Reading a nanobody interface on a RelE/StbE family toxin, one swap at a time

The surface this binder covered was a mixed one: greasy patches sat among acidic side chains, with stretches of backbone open to hydrogen bonding. It belonged to a type II toxin-antitoxin system mRNA interferase toxin of the RelE/StbE family, from Desulfuromonadia, and the sequence shown may be one domain of it. Toxins of this family typically cut messenger RNA until a partner antitoxin restrains them. The binder was a nanobody, and both chains are numbered sequentially from their first residue.

Target sequence: MSFRIIWHKGALNDLKQLDKPVRGRIFEKVETYLSQNPASIGKPLKENLAGMFRYRYGDYRVIYVLDLTDQTMTILEVGHRRAVYRR
Starting binder sequence: QVQLQESGGGLVQPGGSLRLSCAASGSTISNKVVGWYRQAPGKQREPVAISLDGSSARYAEPVKGRFTISRDNAQNKVYLQMNSLKPEDTAVYYCWLFQRGSGTLSWGQGTQVTVSS

A model of the two together, with the target as the first chain:
């Protein structure tokens, strides 16, 4: 049940802003763990109106959208959890 | 803050077409993820279409080949062209915009589409 991953350019730019060890761990978790069961592992965004989910990794979150028919997941954002609450 | 206003809904016969518009204010839609969802009475809300950027779009299975999402960055609008409409497309249609940084959605008040003989 592994999902094919598409990284939106915004999310790729987000990764580039992270410290190299954190970037590597998040990338690996998304590619090898989250992709296996992304609807179960992540949590729907409030309202979940667009099929969007979040996955928490430490102080960071990964926002993505699923297409269940094509079994693809598109990563939209990688950010620090505290920035969400302050902005 | 972002405000979204849908328009273009109405009553149409099966096989007909409608074009929905979504006017955005308070933020540009350029380089942002935008989309449409719908909700029929007594049903769960469901995704319809998503535009990842100006050239990349995805559609829910029931509307593939019939609906097209597009945008006009100069007018800051999102569109949904709906062709070959069926009674099961009857719903309130909402546009939405993904807010980077906050990780939340903004959406409008919706526009009613009714497909009936």
């Amino acid at each position: 049940m592994s999902f094919r991953i598409i990284w939106h350019k915004g999310a790729l730019n987000d990764l580039k802003q992270l410290d190299k060890p954190v970037r590597g761990r998040i990338f690996e978790k998304v590619e090898t763990y989250l992709s296996q069961n992304p609807a179960s592992i992540g949590k729907p965004l409030k309202e979940n109106l667009a099929g969007m989910f979040r996955y928490r990794y430490g102080d960071y979150r990964v926002i993505y959208v699923l297409d269940l028919t094509d079994q693809t997941m598109t990563i939209l954002e990688v950010g620090h959890r505290r920035a969400v609450y302050r902005r | 803050q972002v405000q979204l206003q849908e328009s273009g809904g109405g009553l149409v016969q099966p096989g007909g077409s409608l074009r929905l518009s979504c006017a955005a204010s308070g933020s540009t839609i350029s380089n942002k993820v935008v989309g449409w969802y719908r909700q029929a009475p007594g049903k769960q809300r469901e995704p319809v279409a998503i535009s990842l950027d100006g050239s990349s779009a995805r559609y829910a299975e029931p509307v593939k080949g019939r609906f097209t999402i597009s945008r006009d960055n100069a007018q800051n609008k999102v569109y949904l062209q709906m062709n070959s409409l069926k009674p099961e497309d009857t719903a309130v249609y909402y546009c939405w915009l993904f807010q980077r940084g906050s990780g939340t959605l903004s959406w409008g008040q919706g526009t009613q589409v009714t497909v009936s003989s």

Every structure and every outcome here was computed; none was tested in the laboratory.

In the starting model, the third loop (CDR3) did much of the work. Binder Phe98 packed on target Met52, Ile63, Leu76 and Glu77, while binder Arg100 formed a salt bridge with target Asp14 and hydrogen-bonded to the backbone of target Gly10 and Leu76. In CDR2, binder Leu52 packed on target Thr74 and its backbone hydrogen-bonded to target His8, and binder Arg58 paired with target Asp67. From the framework, binder Tyr37, Arg45 and Trp107 covered target Leu49. Each variant below was made from the running best and compared with it.

1. The first variant carried p.Phe98Tyr + p.Gly101Ser + p.Ser102Gly, all in CDR3. It was predicted to be neutral, and the running best stayed. Tyr98 still packed on target Met52, Ile63 and Leu76, and it exchanged packing on target Glu77 for a hydrogen bond. Residue 101 lost its backbone hydrogen bonds to target Arg61 and Glu77, while the backbone of Gly102 gained one to Glu77. Gains and losses may have cancelled.

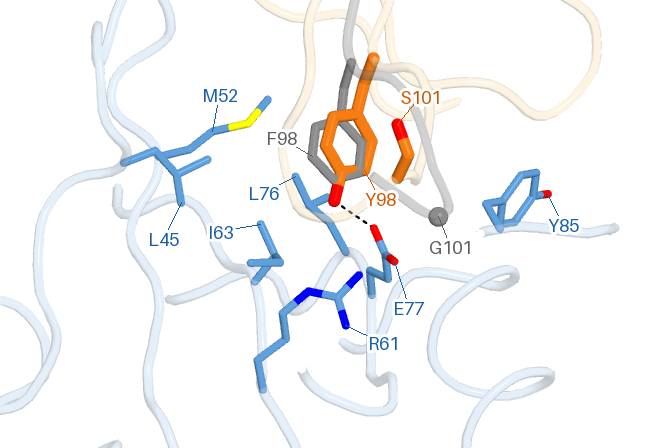
Close-up of p.Phe98Tyr + p.Gly101Ser, old side chains gray and new ones orange, with target residues including Met52, Ile63, Leu76 and Glu77 in blue. Throughout, dashed lines are the polar contacts of just the one model drawn; the text goes by what most predictions agree on, which may be fewer bonds.

2. Next came p.Gly103Met, in CDR3. The variant was predicted to bind worse, so it was set aside. Gly103 had made only glancing contact with the target, whereas Met103 packed on target Arg61, Ile63 and Glu77. Meanwhile binder Tyr37 and Trp107 lost their packing on target Leu49, and the backbone of binder Gly101 lost its hydrogen bond to Arg61. In this setting, the added greasy contact probably did not repay those losses.

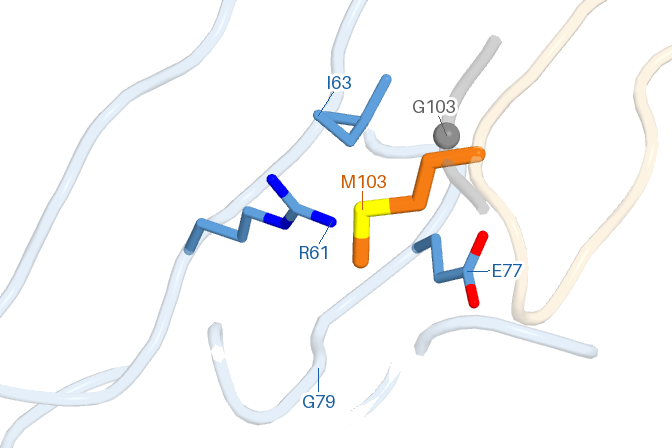
Close-up of p.Gly103Met with target Arg61, Ile63, Glu77 and Gly79.

3. The third variant was p.Leu52Ser, in CDR2. Computed binding went down, and the running best was kept. The backbone hydrogen bond to target His8 survived, but packing on target Thr74 disappeared. Serine is smaller and more polar than leucine, which probably left that spot poorly filled.

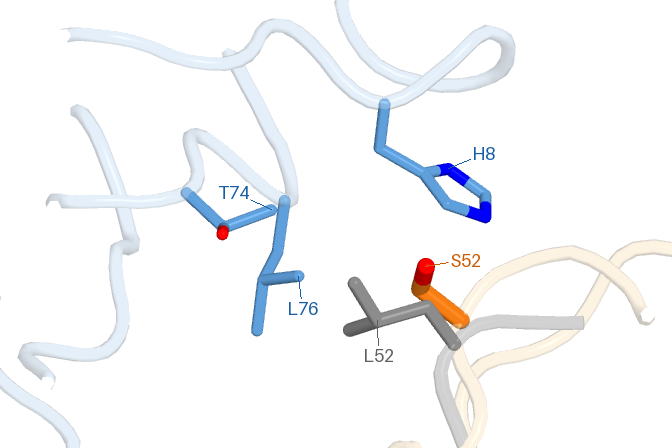
Close-up of p.Leu52Ser with target His8, Thr74 and Leu76.

4. At the same position, p.Leu52Ala followed. The modelled interface deteriorated, and the swap was not carried forward. The contacts told the same story as with serine: the backbone bond to target His8 remained and the packing on target Thr74 went. Alanine is nonpolar, so lost bulk, rather than added polarity, is the likelier shared cause.

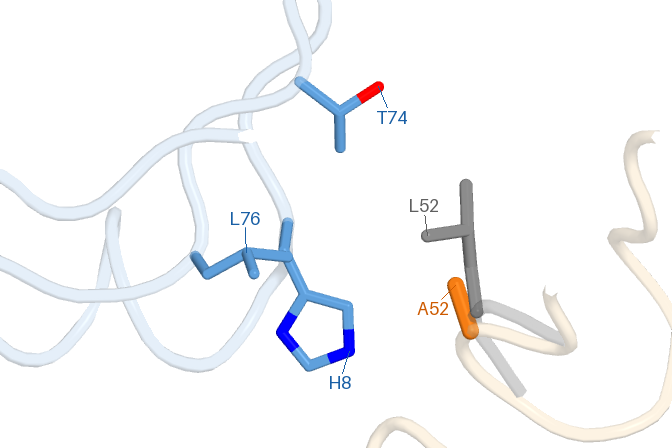
Close-up of p.Leu52Ala with target His8, Thr74 and Leu76.

5. This variant combined p.Ile50Val + p.Leu52Lys in CDR2 with p.Gly103Asp in CDR3. It was expected to be a much weaker binder, and the running best stood. Before the change, binder Ile50 packed on target Val65 and Leu52 on Thr74. Afterwards the model gave no dependable placement, so new contacts cannot be read. Charge introduced at a greasy position may have hurt, but the three swaps cannot be separated.

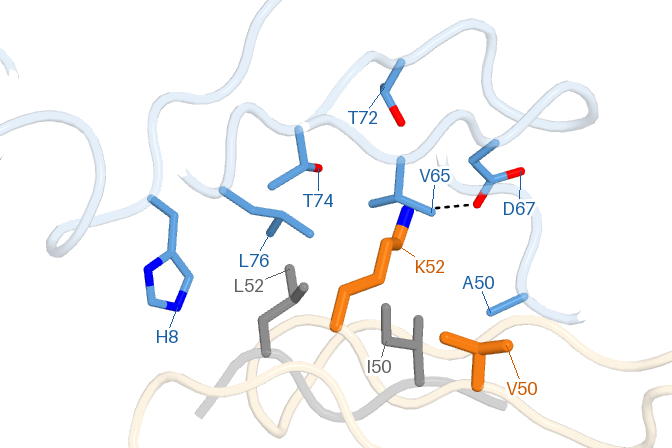
Close-up of p.Ile50Val + p.Leu52Lys with target residues including His8, Val65, Thr74 and Leu76.

6. Then came p.Leu52Ser + p.Ser102Leu + p.Gly103Val. The variant was predicted to bind worse and was dropped. Ser52 kept only slight contact with target His8 and Thr74, and Leu102 merely grazed the target. Val103 packed on target Ile63 and Tyr85, yet binder Phe98 lost its packing on Ile63 and Tyr37 its packing on Leu49. The drop fits the loss of leucine at 52 seen earlier, though the other swaps may have contributed.

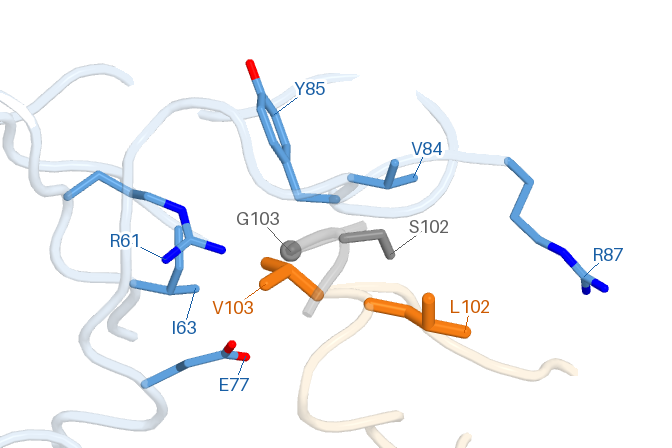
Close-up of p.Ser102Leu + p.Gly103Val with target residues including Arg61, Ile63, Glu77 and Tyr85.

7. A single CDR3 swap, p.Arg100Val, was next. Computed binding went down sharply, and the running best remained. Arg100 had held a salt bridge with target Asp14, hydrogen bonds to the backbone of target Gly10 and Leu76, and packing on Gly10. No trustworthy pose emerged for the valine version. Valine has no charge to pair with Asp14, which is the probable reason.

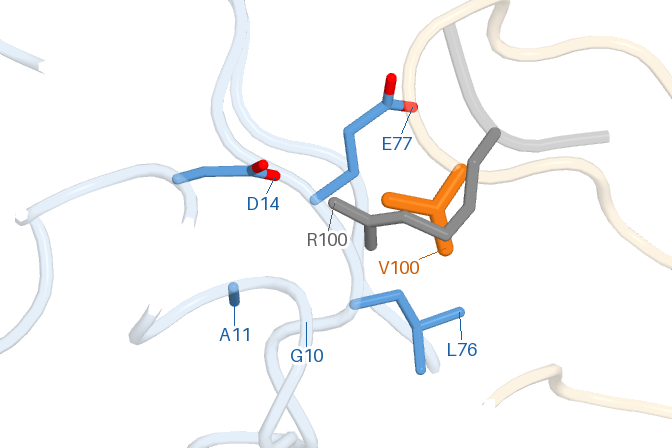
Close-up of p.Arg100Val with target Gly10, Ala11, Asp14, Leu76 and Glu77.

8. In CDR2, the swap was p.Ser56Asp. It was predicted to be beneficial and became the new running best. Neither Ser56 nor Asp56 held a steady contact with the target. Elsewhere, binder Gln44 packed on target Asn48, and the backbones of binder Arg45 and Ser102 gained hydrogen bonds to target Ala50 and Arg61, while binder Phe98 lost its packing on Met52. The contacts do not show how residue 56 brought this about.

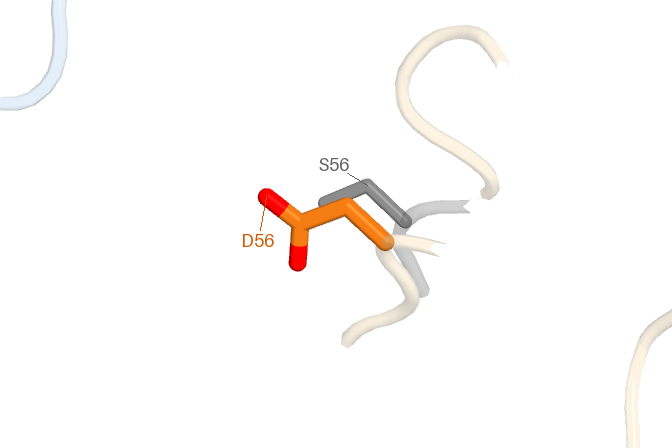
Close-up of p.Ser56Asp, where no target residue lies close enough to be drawn.

9. On that background came p.Asp53Gln + p.Phe98Tyr + p.Gly103Met. The modelled interface improved, and all three swaps were carried forward. Asp53 had only grazed target Lys9; Gln53 packed on target His8, and its side chain hydrogen-bonded to the backbone of Lys9. Tyr98 packed on target Met52 and Ile63 and hydrogen-bonded to Glu77. Met103 packed on target Arg61, Ile63, Glu77 and Gly79. Methionine had done poorly alone on the earlier background, so its effect seems to depend on context, and no one swap can take the credit.

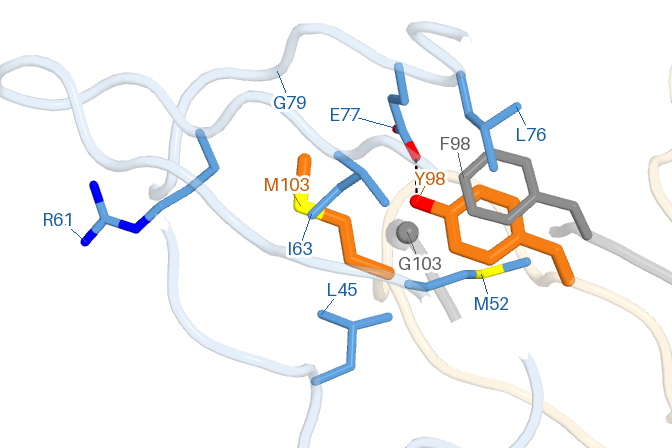
Close-up of p.Phe98Tyr + p.Gly103Met with target residues including Met52, Arg61, Ile63 and Glu77.

10. The tenth variant held p.Leu52Ile + p.Arg58Glu + p.Gly101Glu. It was expected to be a much weaker binder, and the running best was unchanged. Beforehand, binder Arg58 paired with target Asp67 and hydrogen-bonded to Thr72, and the backbone of Gly101 hydrogen-bonded to Glu77. The model offered no reliable pose afterwards. New negative charges near target Asp67 and Glu77 may have caused repulsion, although the swaps were not tested apart.

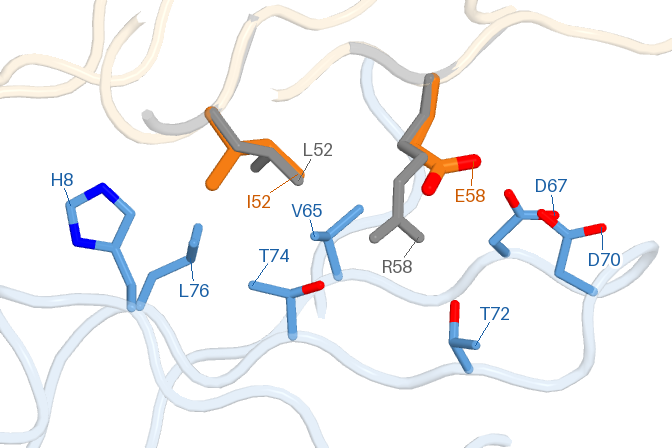
Close-up of p.Leu52Ile + p.Arg58Glu, laid onto the earlier design's pose, with target residues including His8, Val65, Asp67 and Thr74.

11. At the end of CDR3, p.Leu105Ser was made alone. It was predicted to bind better and became the running best. Leu105 had packed on target Met52; Ser105 instead packed on target Asn48, and its side chain hydrogen-bonded to that residue's backbone. Binder Tyr37 and Arg45 gave up packing on Leu49, but Tyr37 gained a side-chain hydrogen bond to the backbone of target Ala50. A small polar residue probably suited this polar stretch of loop.

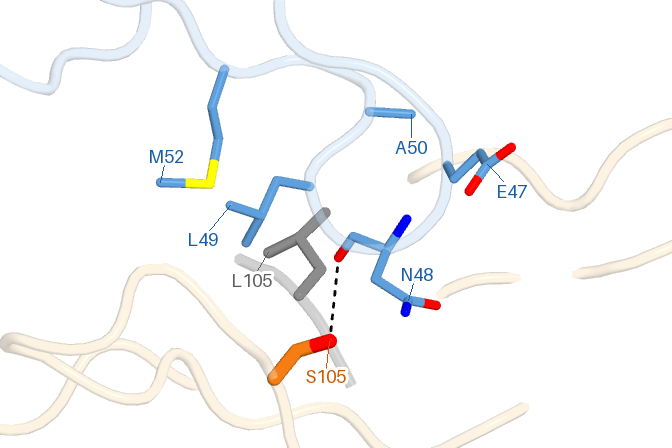
Close-up of p.Leu105Ser with target Glu47, Asn48, Leu49, Ala50 and Met52.

12. Position 53 returned with p.Gln53Ser. Computed binding went down sharply, and the glutamine stayed. By then Gln53 was hydrogen-bonding to the backbone of target Trp7 and Lys9 and packing on His8. Ser53 held no steady contact with the target, and binder Leu52 lost its packing on Val65. Serine is polar too, but probably too short to reach.

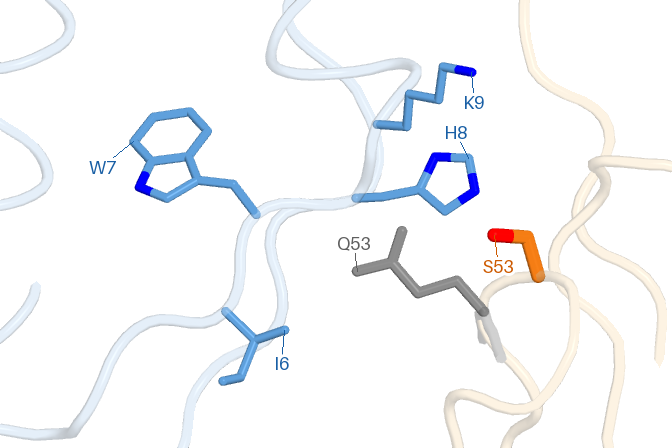
Close-up of p.Gln53Ser with target Ile6, Trp7, His8 and Lys9.

13. This variant joined p.Ala57Thr + p.Arg58Phe in CDR2 to p.Gln99Leu in CDR3. The modelled interface improved, and the trio was carried forward. Residues 57 and 99 lacked steady target contacts before and after. At 58, arginine's packing on target Asp67 gave way to phenylalanine's packing on Val65. Binder Leu52 now also packed on Leu76, and Asp56 on Ile6. A greasy ring against valine is a plausible source of the gain, but no variant isolated it.

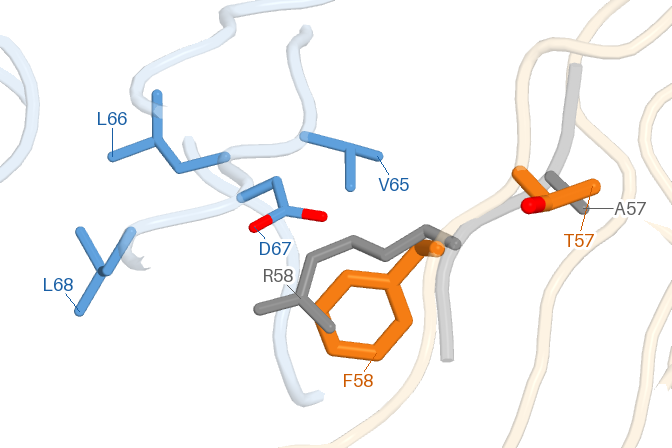
Close-up of p.Ala57Thr + p.Arg58Phe with target Val65, Leu66, Asp67 and Leu68.

14. The next variant, p.Gln53Asp + p.Phe58Arg + p.Ser105Leu, put the starting residues back at three positions. It was predicted to bind much worse, and the running best held. Asp53 only skimmed target His8 and Lys9, Arg58 hydrogen-bonded to Thr72 and Thr74, and Leu105 packed on Met52 again. The whole pose shifted, and binder Leu52 lost its packing on target Val65 and Leu76. With everything moving together, the loss cannot be divided among the swaps.

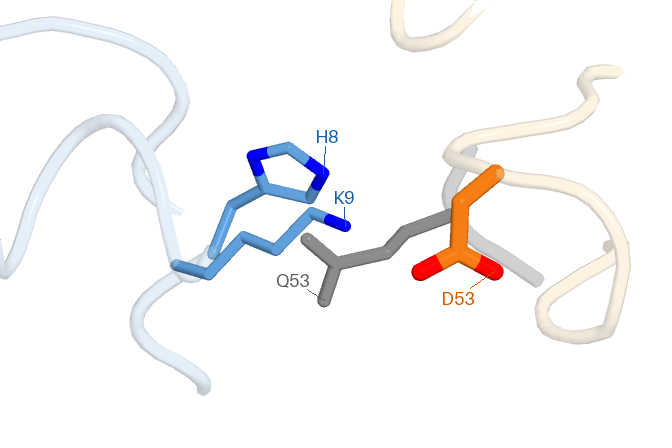
Close-up of p.Gln53Asp, with the old binder laid onto the new pose, and target His8 and Lys9.

15. In CDR3, p.Tyr98His stood alone. It was predicted to be strongly deleterious and went no further. Tyr98 had packed on target Leu49, Met52, Ile63 and Glu77 and hydrogen-bonded to Glu77. With histidine, the model settled on no dependable pose. Histidine's smaller, more polar ring probably suited this largely greasy patch less well.

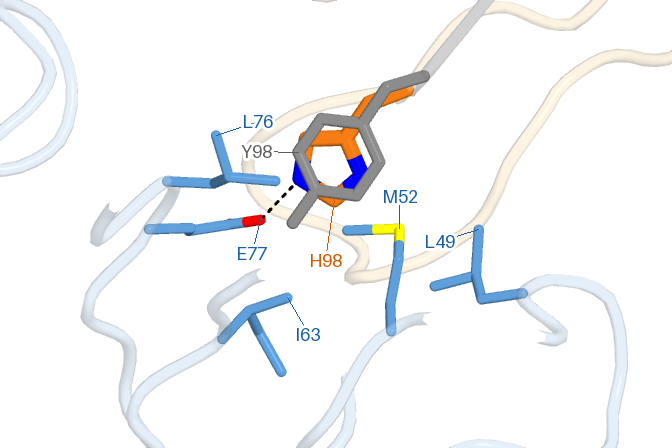
Close-up of p.Tyr98His with target Leu49, Met52, Ile63, Leu76 and Glu77.

16. One of those earlier reversions, p.Gln53Asp, was then made by itself. The variant was expected to be a much weaker binder, so glutamine remained. Asp53 lost the hydrogen bonds to the backbone of target Trp7 and Lys9, keeping only faint contact with His8 and Lys9. Binder Leu52 also lost its packing on Leu76, and Asp56 its hydrogen bond to Thr74. As with serine, the side chain was probably too short, and a negative charge near Lys9 did not make up for it.

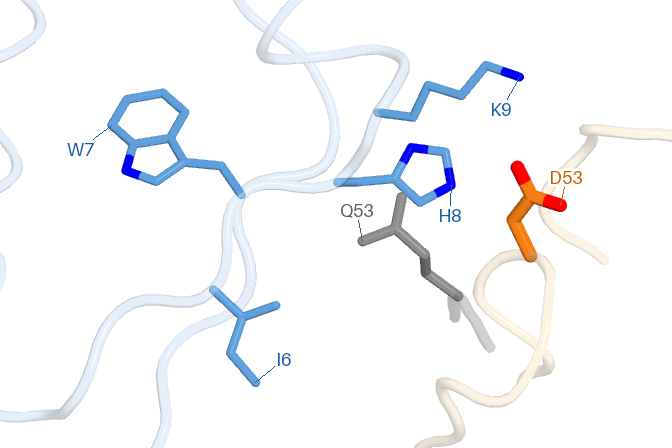
Close-up of p.Gln53Asp with target Ile6, Trp7, His8 and Lys9.

17. Three loops changed in p.Asn31Gly + p.Phe58Tyr + p.Arg100Lys. Computed binding was essentially unchanged, and the running best stayed. Gly31 still touched target His8 lightly, and Tyr58 packed on Val65 and Leu66. Lys100 kept the salt bridge with target Asp14 and the packing on Gly10 and Glu77, but lost the hydrogen bonds to the backbone of Gly10 and Leu76. Retaining the positive charge probably preserved much of what valine had lacked.

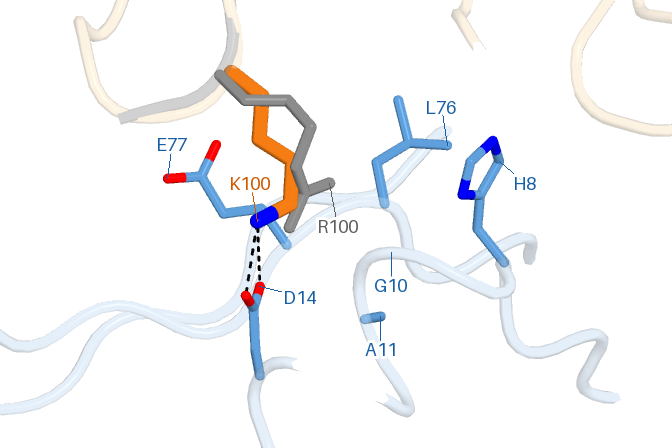
Close-up of p.Arg100Lys with target residues including Gly10, Asp14, Leu76 and Glu77.

18. The last variant was p.Val33Thr + p.Asp56Asn + p.Ser105Trp. It was predicted to bind much worse and was not adopted. Thr33 lost valine's packing on target Leu76, and Asn56 lost aspartate's packing on Ile6 and hydrogen bond to Thr74. Trp105 packed on target Leu45, Leu49, Ala50 and Met52, but serine's contacts with Asn48 were gone and the pose shifted. The extra greasy contact evidently did not compensate, though the swaps cannot be judged singly.

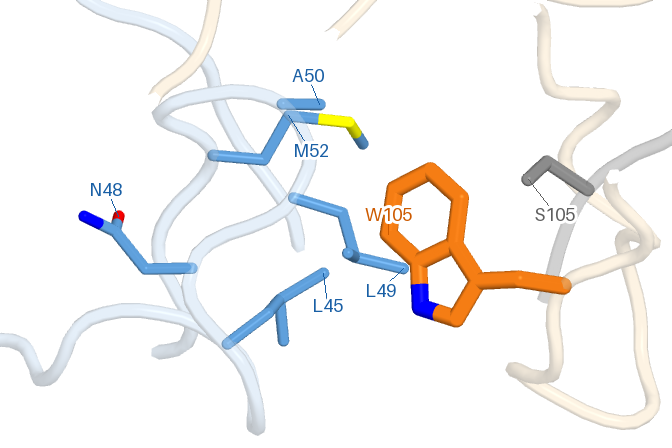
Close-up of p.Ser105Trp with target Leu45, Asn48, Leu49, Ala50 and Met52.

The overall best was therefore the variant from the thirteenth trial. It differed from the start by p.Asp53Gln + p.Ser56Asp + p.Ala57Thr + p.Arg58Phe + p.Phe98Tyr + p.Gln99Leu + p.Gly103Met + p.Leu105Ser, and was predicted to be a much stronger binder than the starting design.

Final binder sequence: QVQLQESGGGLVQPGGSLRLSCAASGSTISNKVVGWYRQAPGKQREPVAISLQGSDTFYAEPVKGRFTISRDNAQNKVYLQMNSLKPEDTAVYYCWLYLRGSMTSSWGQGTQVTVSS

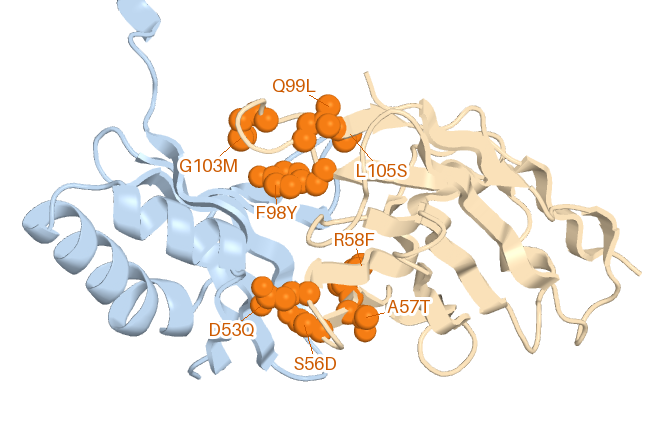
The whole final complex, target pale blue and binder pale orange, with the side chains that differ from the start shown as orange spheres.

What did this target want from a binder, as far as the predictions go? At position 100 they favored a long, positively charged side chain to meet target Asp14; arginine served, lysine seemed tolerated, and valine failed. At 98 they favored an aromatic ring over target Met52 and Ile63, with tyrosine also reaching Glu77; histidine was a poor substitute. At 52 they favored leucine, whose bulk filled the space by target Thr74, while serine and alanine fell short.

Position 53 called for glutamine, long enough to hydrogen-bond to the backbone of target Trp7 and Lys9; serine and aspartate were not. At 105, small, polar serine beside target Asn48 was favored over leucine, and tryptophan did badly in company with other swaps. Aspartate at 56 helped for reasons the contacts left open.

Other lessons are softer. A greasy ring at 58, against target Val65, looked favorable, but always alongside other swaps. Methionine at 103 was unfavorable alone and acceptable in a later combination, so it should be judged in context. The predictions also advised caution about adding negative charge near target Asp67 and Glu77, and about trading a well-placed polar contact for more greasy surface.